Target, an MPN domain-containing protein from an Actinomycetes bacterium: MTLRIRADIVTKILEQSRAEYPDECCGVILGPEGSDSAVELKPMINAAHSPTFYEFDSKDLLALYRELDEKSKEIVVVYHSHTETQAYPSRTDIAYASEPNAHYVLVSTRKEIAPETEFRSYRIIDGEVTEEPVEIITTP
Starting design, a 70-residue minibinder: SRREKEEKFREADRLQAELAKRQKVVDSLWDKLQAGDKISKAEVKRVAKEFEKRRGEYRKIYQVFQKVLR

The site on the target combines a helical stretch, from Ser58 to Asp69 with Tyr96 nearby, and loops that include Ala47 to Ser50, Phe53 to Phe56 and Ser98 to Glu99. It offers apolar surface at Leu61, Leu62 and Tyr65, a basic group at Arg66, and acids at Glu55, Asp69 and Glu99. The binder meets it with two helices. Every structure and every effect on binding described here was computed; none was measured at the bench.

The starting design was the first current lead. Trial 1 made R54E + L69D. In the lead, the binder's Arg54 formed a salt bridge with target Glu55, and its Leu69 packed against Tyr65, Leu68 and Asp69. The variant scored far below the lead, and the model gave no trustworthy placement, so the starting design stayed in front. Both changes set an acid beside a target acid, and the likely cost is charge repulsion.

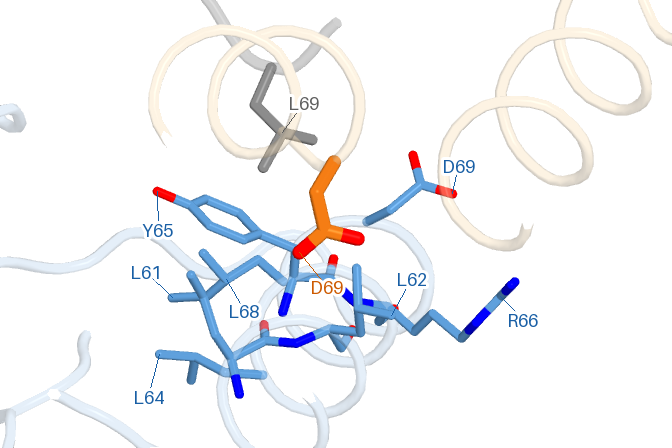
Binder substitution L69D, old side chain gray and new one orange, near target Tyr65, Leu68 and Asp69 in blue. In every panel, a dashed line is a polar contact in that particular model; a bond that most other predictions lack is treated as absent in the text.

Trial 2 combined Q66Y + L69K + R70E. Gln66 hydrogen-bonded to the backbone of target Ser98, Leu69 made the apolar contacts just described, and Arg70 had no steady contact. Predicted affinity was much lower, again without a reliable pose, and the lead was unchanged. Losing Leu69's apolar side chain may have contributed, but the three effects cannot be separated.

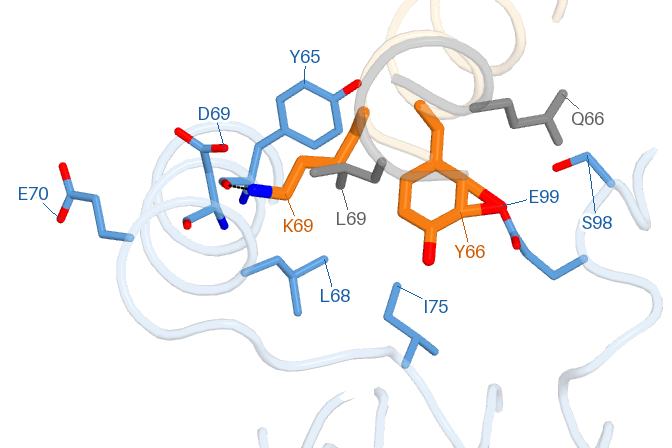
Binder substitutions Q66Y and L69K, near target Tyr65, Asp69, Ser98 and Glu99.

Trial 3 carried R2Y + Y58Q + I61T. Arg2 had a salt bridge with target Asp69; Tyr58 packed on Glu55 and Leu61 and hydrogen-bonded to the backbone of Phe56; Ile61 only grazed Leu61. The variant was expected to be a much weaker binder, its pose unresolved, and the starting design remained the lead. Tyr2 cannot replace Arg2's positive charge, and Gln58 lacks an aromatic ring, so either loss could matter.

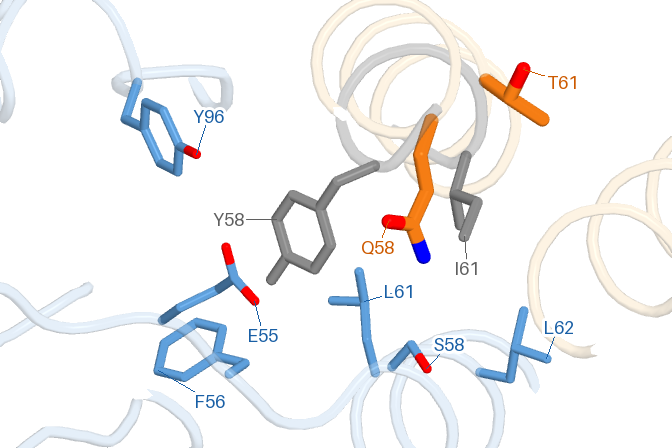
Binder substitutions Y58Q and I61T, near target Glu55, Phe56 and Leu61.

Trial 4 paired I61G + L69I, changing the residue that grazed Leu61 and the one that packed on Tyr65, Leu68 and Asp69. Computed binding went down sharply and no dependable pose emerged; the lead held. Isoleucine is as apolar as leucine, so the glycine, which tends to loosen a helix, is one plausible cause.

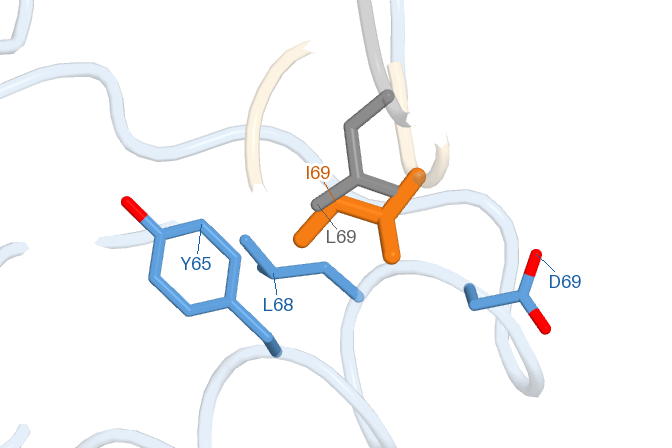
Binder substitution L69I, near target Tyr65, Leu68 and Asp69.

In trial 5 the substitutions were A12V + Q16H + R70S. Ala12 made slight contact with target Leu62, while Gln16 hydrogen-bonded to Ser58 and packed on Ser58, Lys59 and Leu62. Arg70 was still without a steady partner. The variant came out far behind in the prediction, with its placement uncertain, and was not carried forward. The contacts do not show which change was responsible.

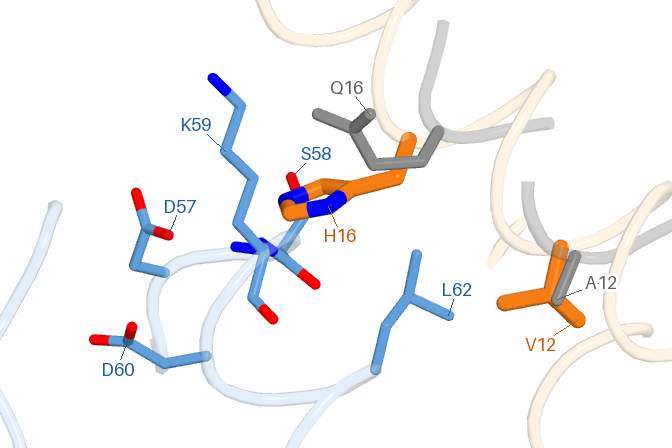
Binder substitutions A12V and Q16H, near target Ser58, Lys59 and Leu62.

Trial 6 tested D13F + F65Y. Asp13 held a salt bridge with target Arg66, and Phe65 packed on Leu62 and Tyr65. This pair scored far below the lead, the model could not place it with confidence, and the starting design was kept. Phenylalanine has no charge to offer Arg66, which is a likely part of the loss.

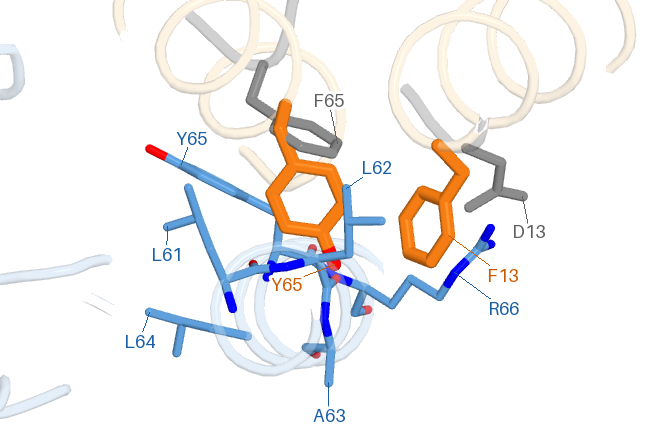
Binder substitutions D13F and F65Y, near target Leu62, Tyr65 and Arg66.

F65Y returned in trial 7, this time as K5Y + F65Y. Lys5 formed a salt bridge with target Asp69, and Phe65 had the same apolar contacts as before. Predicted affinity was again much lower, with no pose to rely on, and the lead did not change. Tyrosine at position 5 removes the positive charge that faced Asp69, a probable weakness.

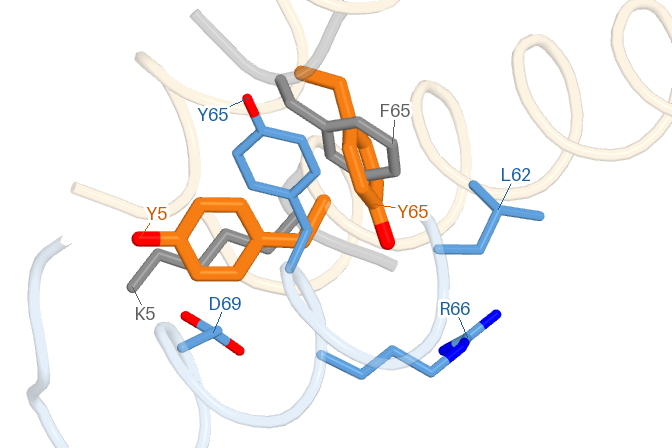
Binder substitutions K5Y and F65Y, near target Leu62, Tyr65 and Asp69.

Trial 8 joined F65Y + L69A, so both edits fell on helix 2 residues that packed against target Tyr65. The result was expected to be a far weaker binder, its pose was not credible, and the starting design stayed the lead. Alanine is much smaller than leucine and probably covers less apolar surface, though F65Y may share the blame.

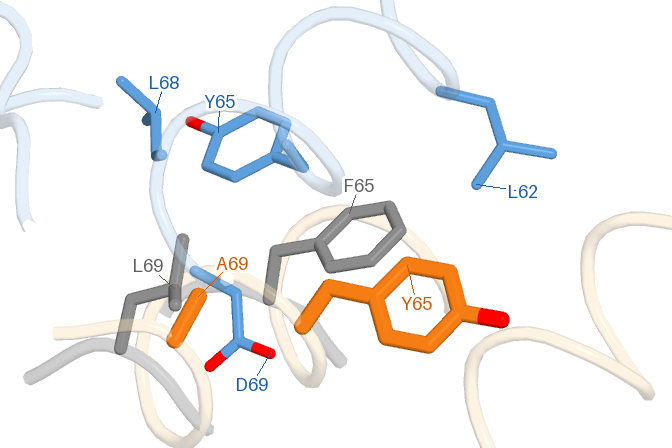
Binder substitutions F65Y and L69A, near target Leu62, Tyr65, Leu68 and Asp69.

Trial 9 brought K5R + F9D + R70M. Lys5 paired with target Asp69, Phe9 packed on Tyr65, Arg66 and Asp69, and Arg70 had no steady contact. Computed binding dropped by a wide margin, the pose was again in doubt, and the lead was retained. Arginine preserves the charge at position 5; the more suspect change is F9D, which swaps an aromatic ring for an acid close to Asp69.

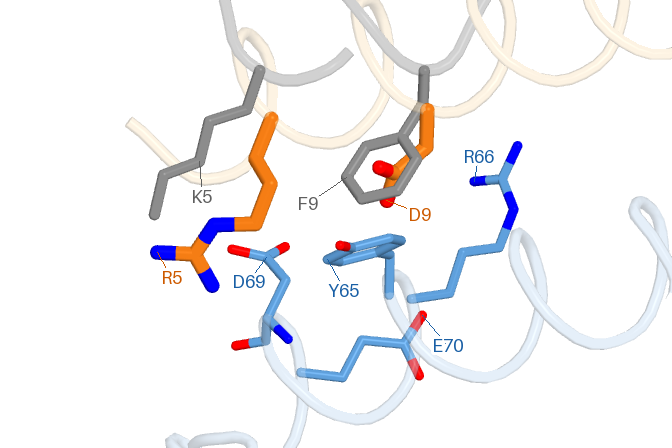
Binder substitutions K5R and F9D, near target Tyr65, Arg66 and Asp69.

Trial 10 was D13E + Q23K + Q63F. Asp13 had its salt bridge with target Arg66, whereas Gln23 and Gln63 had no steady contact in the lead. The variant fell far behind in the prediction and lacked a convincing pose, so nothing was carried forward. Glutamate keeps the acid opposite Arg66, and the contacts leave the drop unexplained.

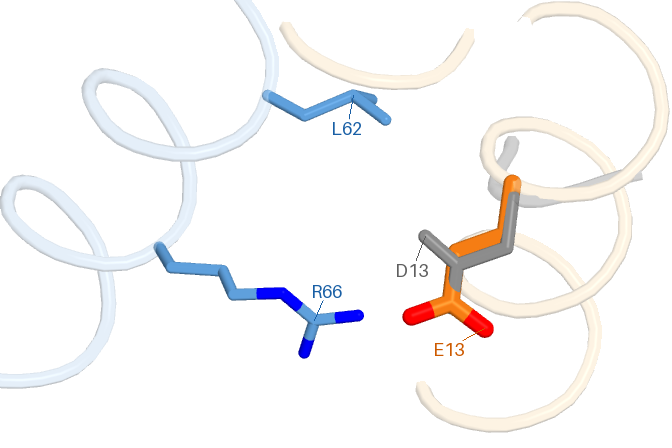
Binder substitution D13E, near target Leu62 and Arg66.

Trial 11 put F65K + L69N into helix 2, at the two positions that packed on target Leu62, Tyr65, Leu68 and Asp69. It scored far below the lead, without a usable pose, and the starting design stood. Both substitutions place polar groups where apolar ones had been, a poor match for Leu62 and Tyr65.

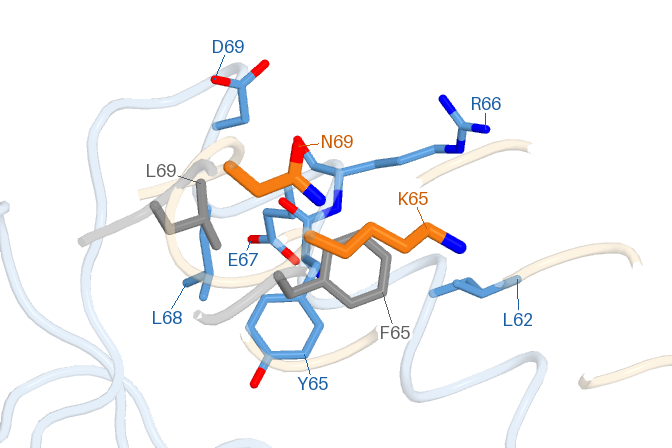
Binder substitutions F65K and L69N, near target Leu62, Tyr65, Leu68 and Asp69.

Trial 12 consisted of A12N + R55V + L69F. Ala12 lightly touched target Leu62, Arg55 hydrogen-bonded to Tyr96, and Leu69 packed as before. Predicted affinity was much lower, the modelled placement was not trusted, and the lead remained in place. Valine's side chain cannot form the hydrogen bond that Arg55 made, which may be one cause among several.

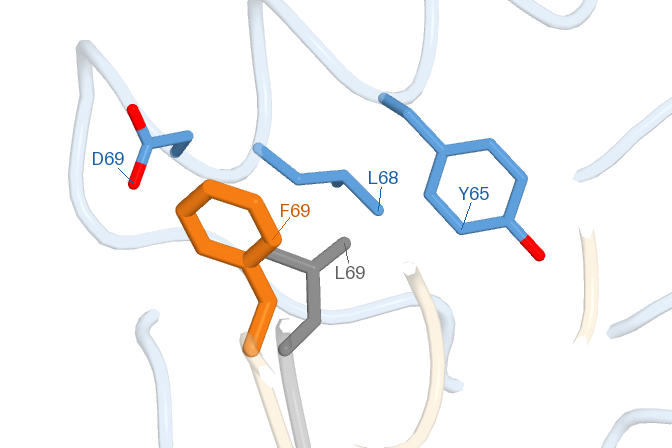
Binder substitution L69F, near target Tyr65, Leu68 and Asp69.

Trial 13 introduced F9W + D13E + G56V. Phe9 packed on target Tyr65, Arg66 and Asp69, Asp13 paired with Arg66, and Gly56 had no steady contact. This variant came out ahead in the prediction, by a plain margin, and became the current lead. Trp9 kept those contacts, added packing on Leu62 and hydrogen-bonded to Asp69; Glu13 kept the salt bridge and also packed on Leu62. Tryptophan's larger ring probably helped, although the trial does not isolate it.

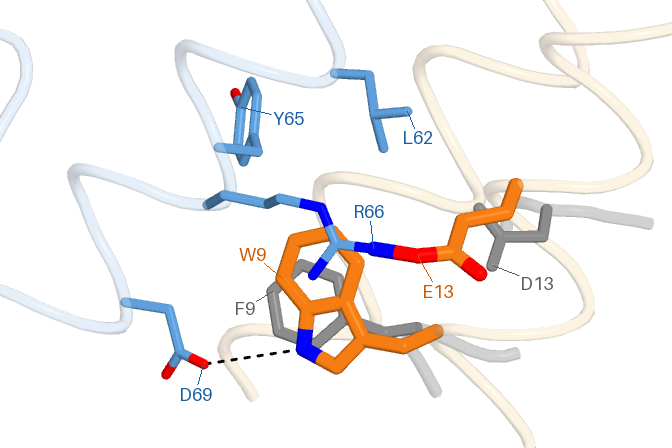
Binder substitutions F9W and D13E, near target Leu62, Tyr65, Arg66 and Asp69.

Trial 14 built on that lead with K21R + Q66Y. Lys21 had no steady contact. Gln66 packed on target Tyr65 and hydrogen-bonded to Ser98, including its backbone, and to Glu99. Predicted affinity was far higher, and this design took over as the current lead. Tyr66 packed on Leu61 and Ser98 and kept a hydrogen bond to Glu99. Gln63 gained contacts with Tyr96, and Phe65 with Ser58, while Arg54's salt bridge to Glu55 and Tyr58's contacts with Phe56 were lost. Tyrosine can both pack and hydrogen-bond, which may suit this mixed patch; Arg21 still touched nothing steadily.

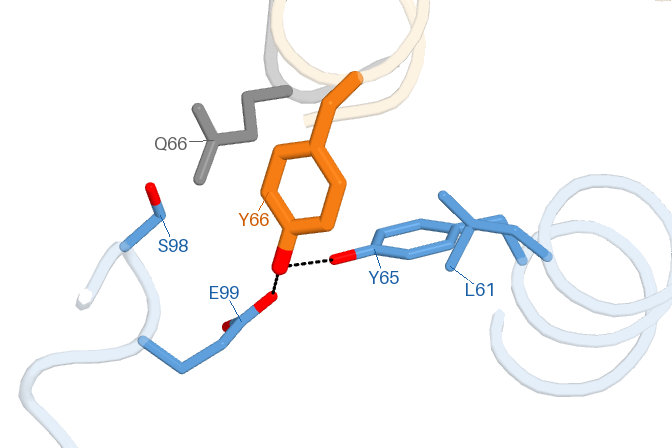
Binder substitution Q66Y, near target Leu61, Tyr65, Ser98 and Glu99.

Trial 15 applied A20S + Q23K + Y58H to the new lead. There, Ala20 brushed target Ser58, Gln23 packed on Ala47 and hydrogen-bonded to its backbone, and Tyr58 packed on Glu55. The variant was expected to bind far more weakly, with no firm pose, and the trial 14 design was kept. Histidine's ring is smaller than tyrosine's and may pack less well, but Q23K could equally be at fault.

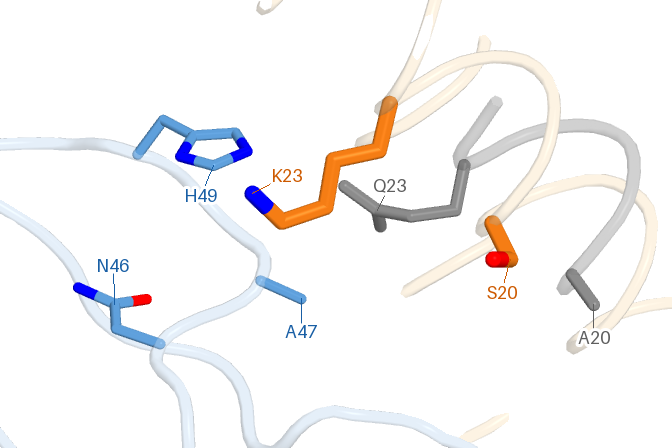
Binder substitutions A20S and Q23K, near target Ala47 and His49.

Trial 16 repeated two of those changes in Q23K + Q34E + Y58H. Gln23 and Tyr58 had the contacts just given, and Gln34 had none that were steady. Computed binding again went down greatly, the pose was unreliable, and the lead stayed put. A20S is therefore not needed for such a drop, but Q23K and Y58H remain entangled.

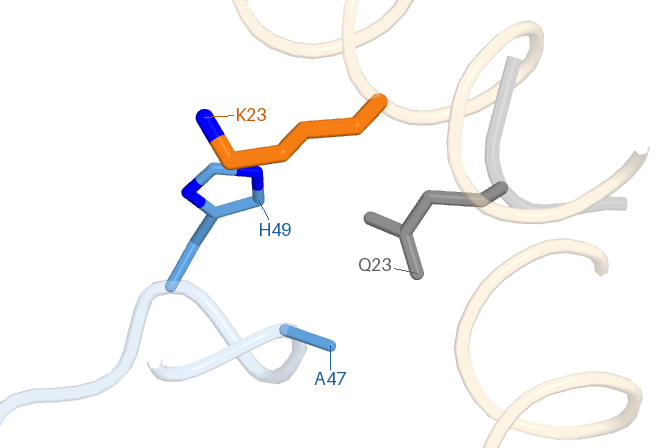
Binder substitution Q23K, near target Ala47 and His49.

Trial 17 made E13F + L19P + F51Y. Glu13 held the salt bridge with target Arg66, Leu19 packed on Ser58, and Phe51 lightly touched Ala48 and His49. The variant scored far below the lead and had no secure placement, so it was set aside. Proline commonly disrupts a helix, and L19P falls within helix 1, making it a strong suspect alongside the lost acid at position 13.

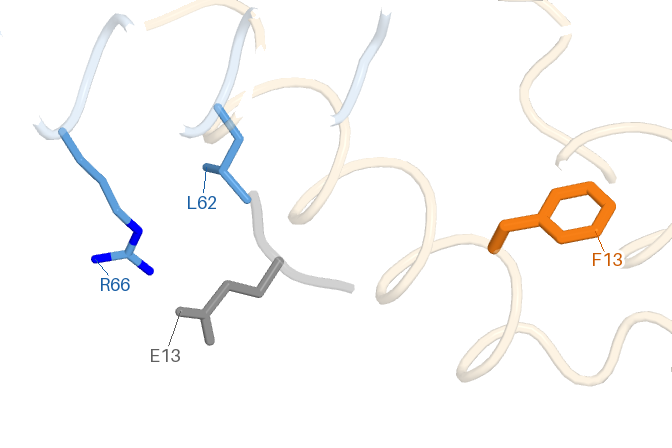
Binder substitution E13F, near target Leu62 and Arg66.

The best design overall was therefore the one from trial 14, which carries F9W, D13E, G56V, K21R and Q66Y and is predicted to bind far more strongly than the starting design.

Final design: SRREKEEKWREAERLQAELARRQKVVDSLWDKLQAGDKISKAEVKRVAKEFEKRRVEYRKIYQVFYKVLR

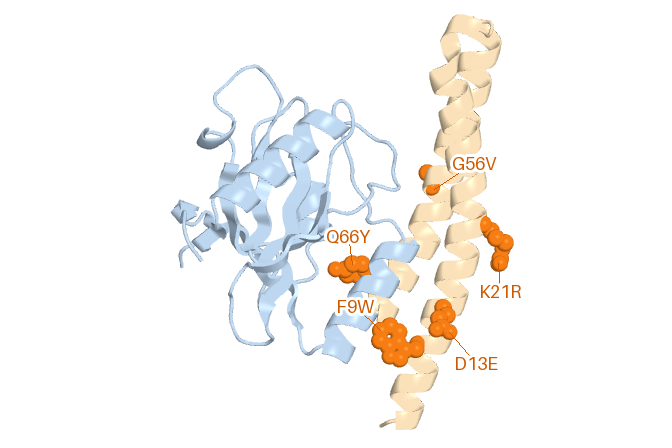
The whole final complex, target pale blue and binder pale orange, with side chains that differ from the start as orange spheres.

For this target, the predictions favor a binder that covers Leu61, Leu62 and Tyr65 with apolar and aromatic side chains and places charges opposite the surrounding charged residues. In the final model, Trp9, Phe65 and Leu69 supply much of that cover. Leu69 deserves particular caution: aspartate, lysine, isoleucine, alanine, asparagine and phenylalanine all accompanied large predicted losses there, though never alone. Phe65 gave a similar picture with tyrosine and lysine.

Position 13 is best kept acidic to pair with Arg66. Both designs with phenylalanine there did badly, while glutamate appeared in one failure and one success, so its advantage over aspartate is unproven. A positive charge at position 5 suits Asp69, and an acid at position 9 is best avoided. At position 66, tyrosine is favored for reaching Leu61, Ser98 and Glu99, but it failed alongside L69K and R70E, so its benefit may depend on its neighbors.

Around the edges, the model favors Gln16 at Ser58, Gln23 at the backbone of Ala47, Tyr58 against Glu55, and Arg59 in a salt bridge with Glu55. Replacing Gln23 with lysine or Tyr58 with histidine or glutamine is discouraged, with the reservation that these changes were always tested in company. Proline within helix 1 is also a poor bet.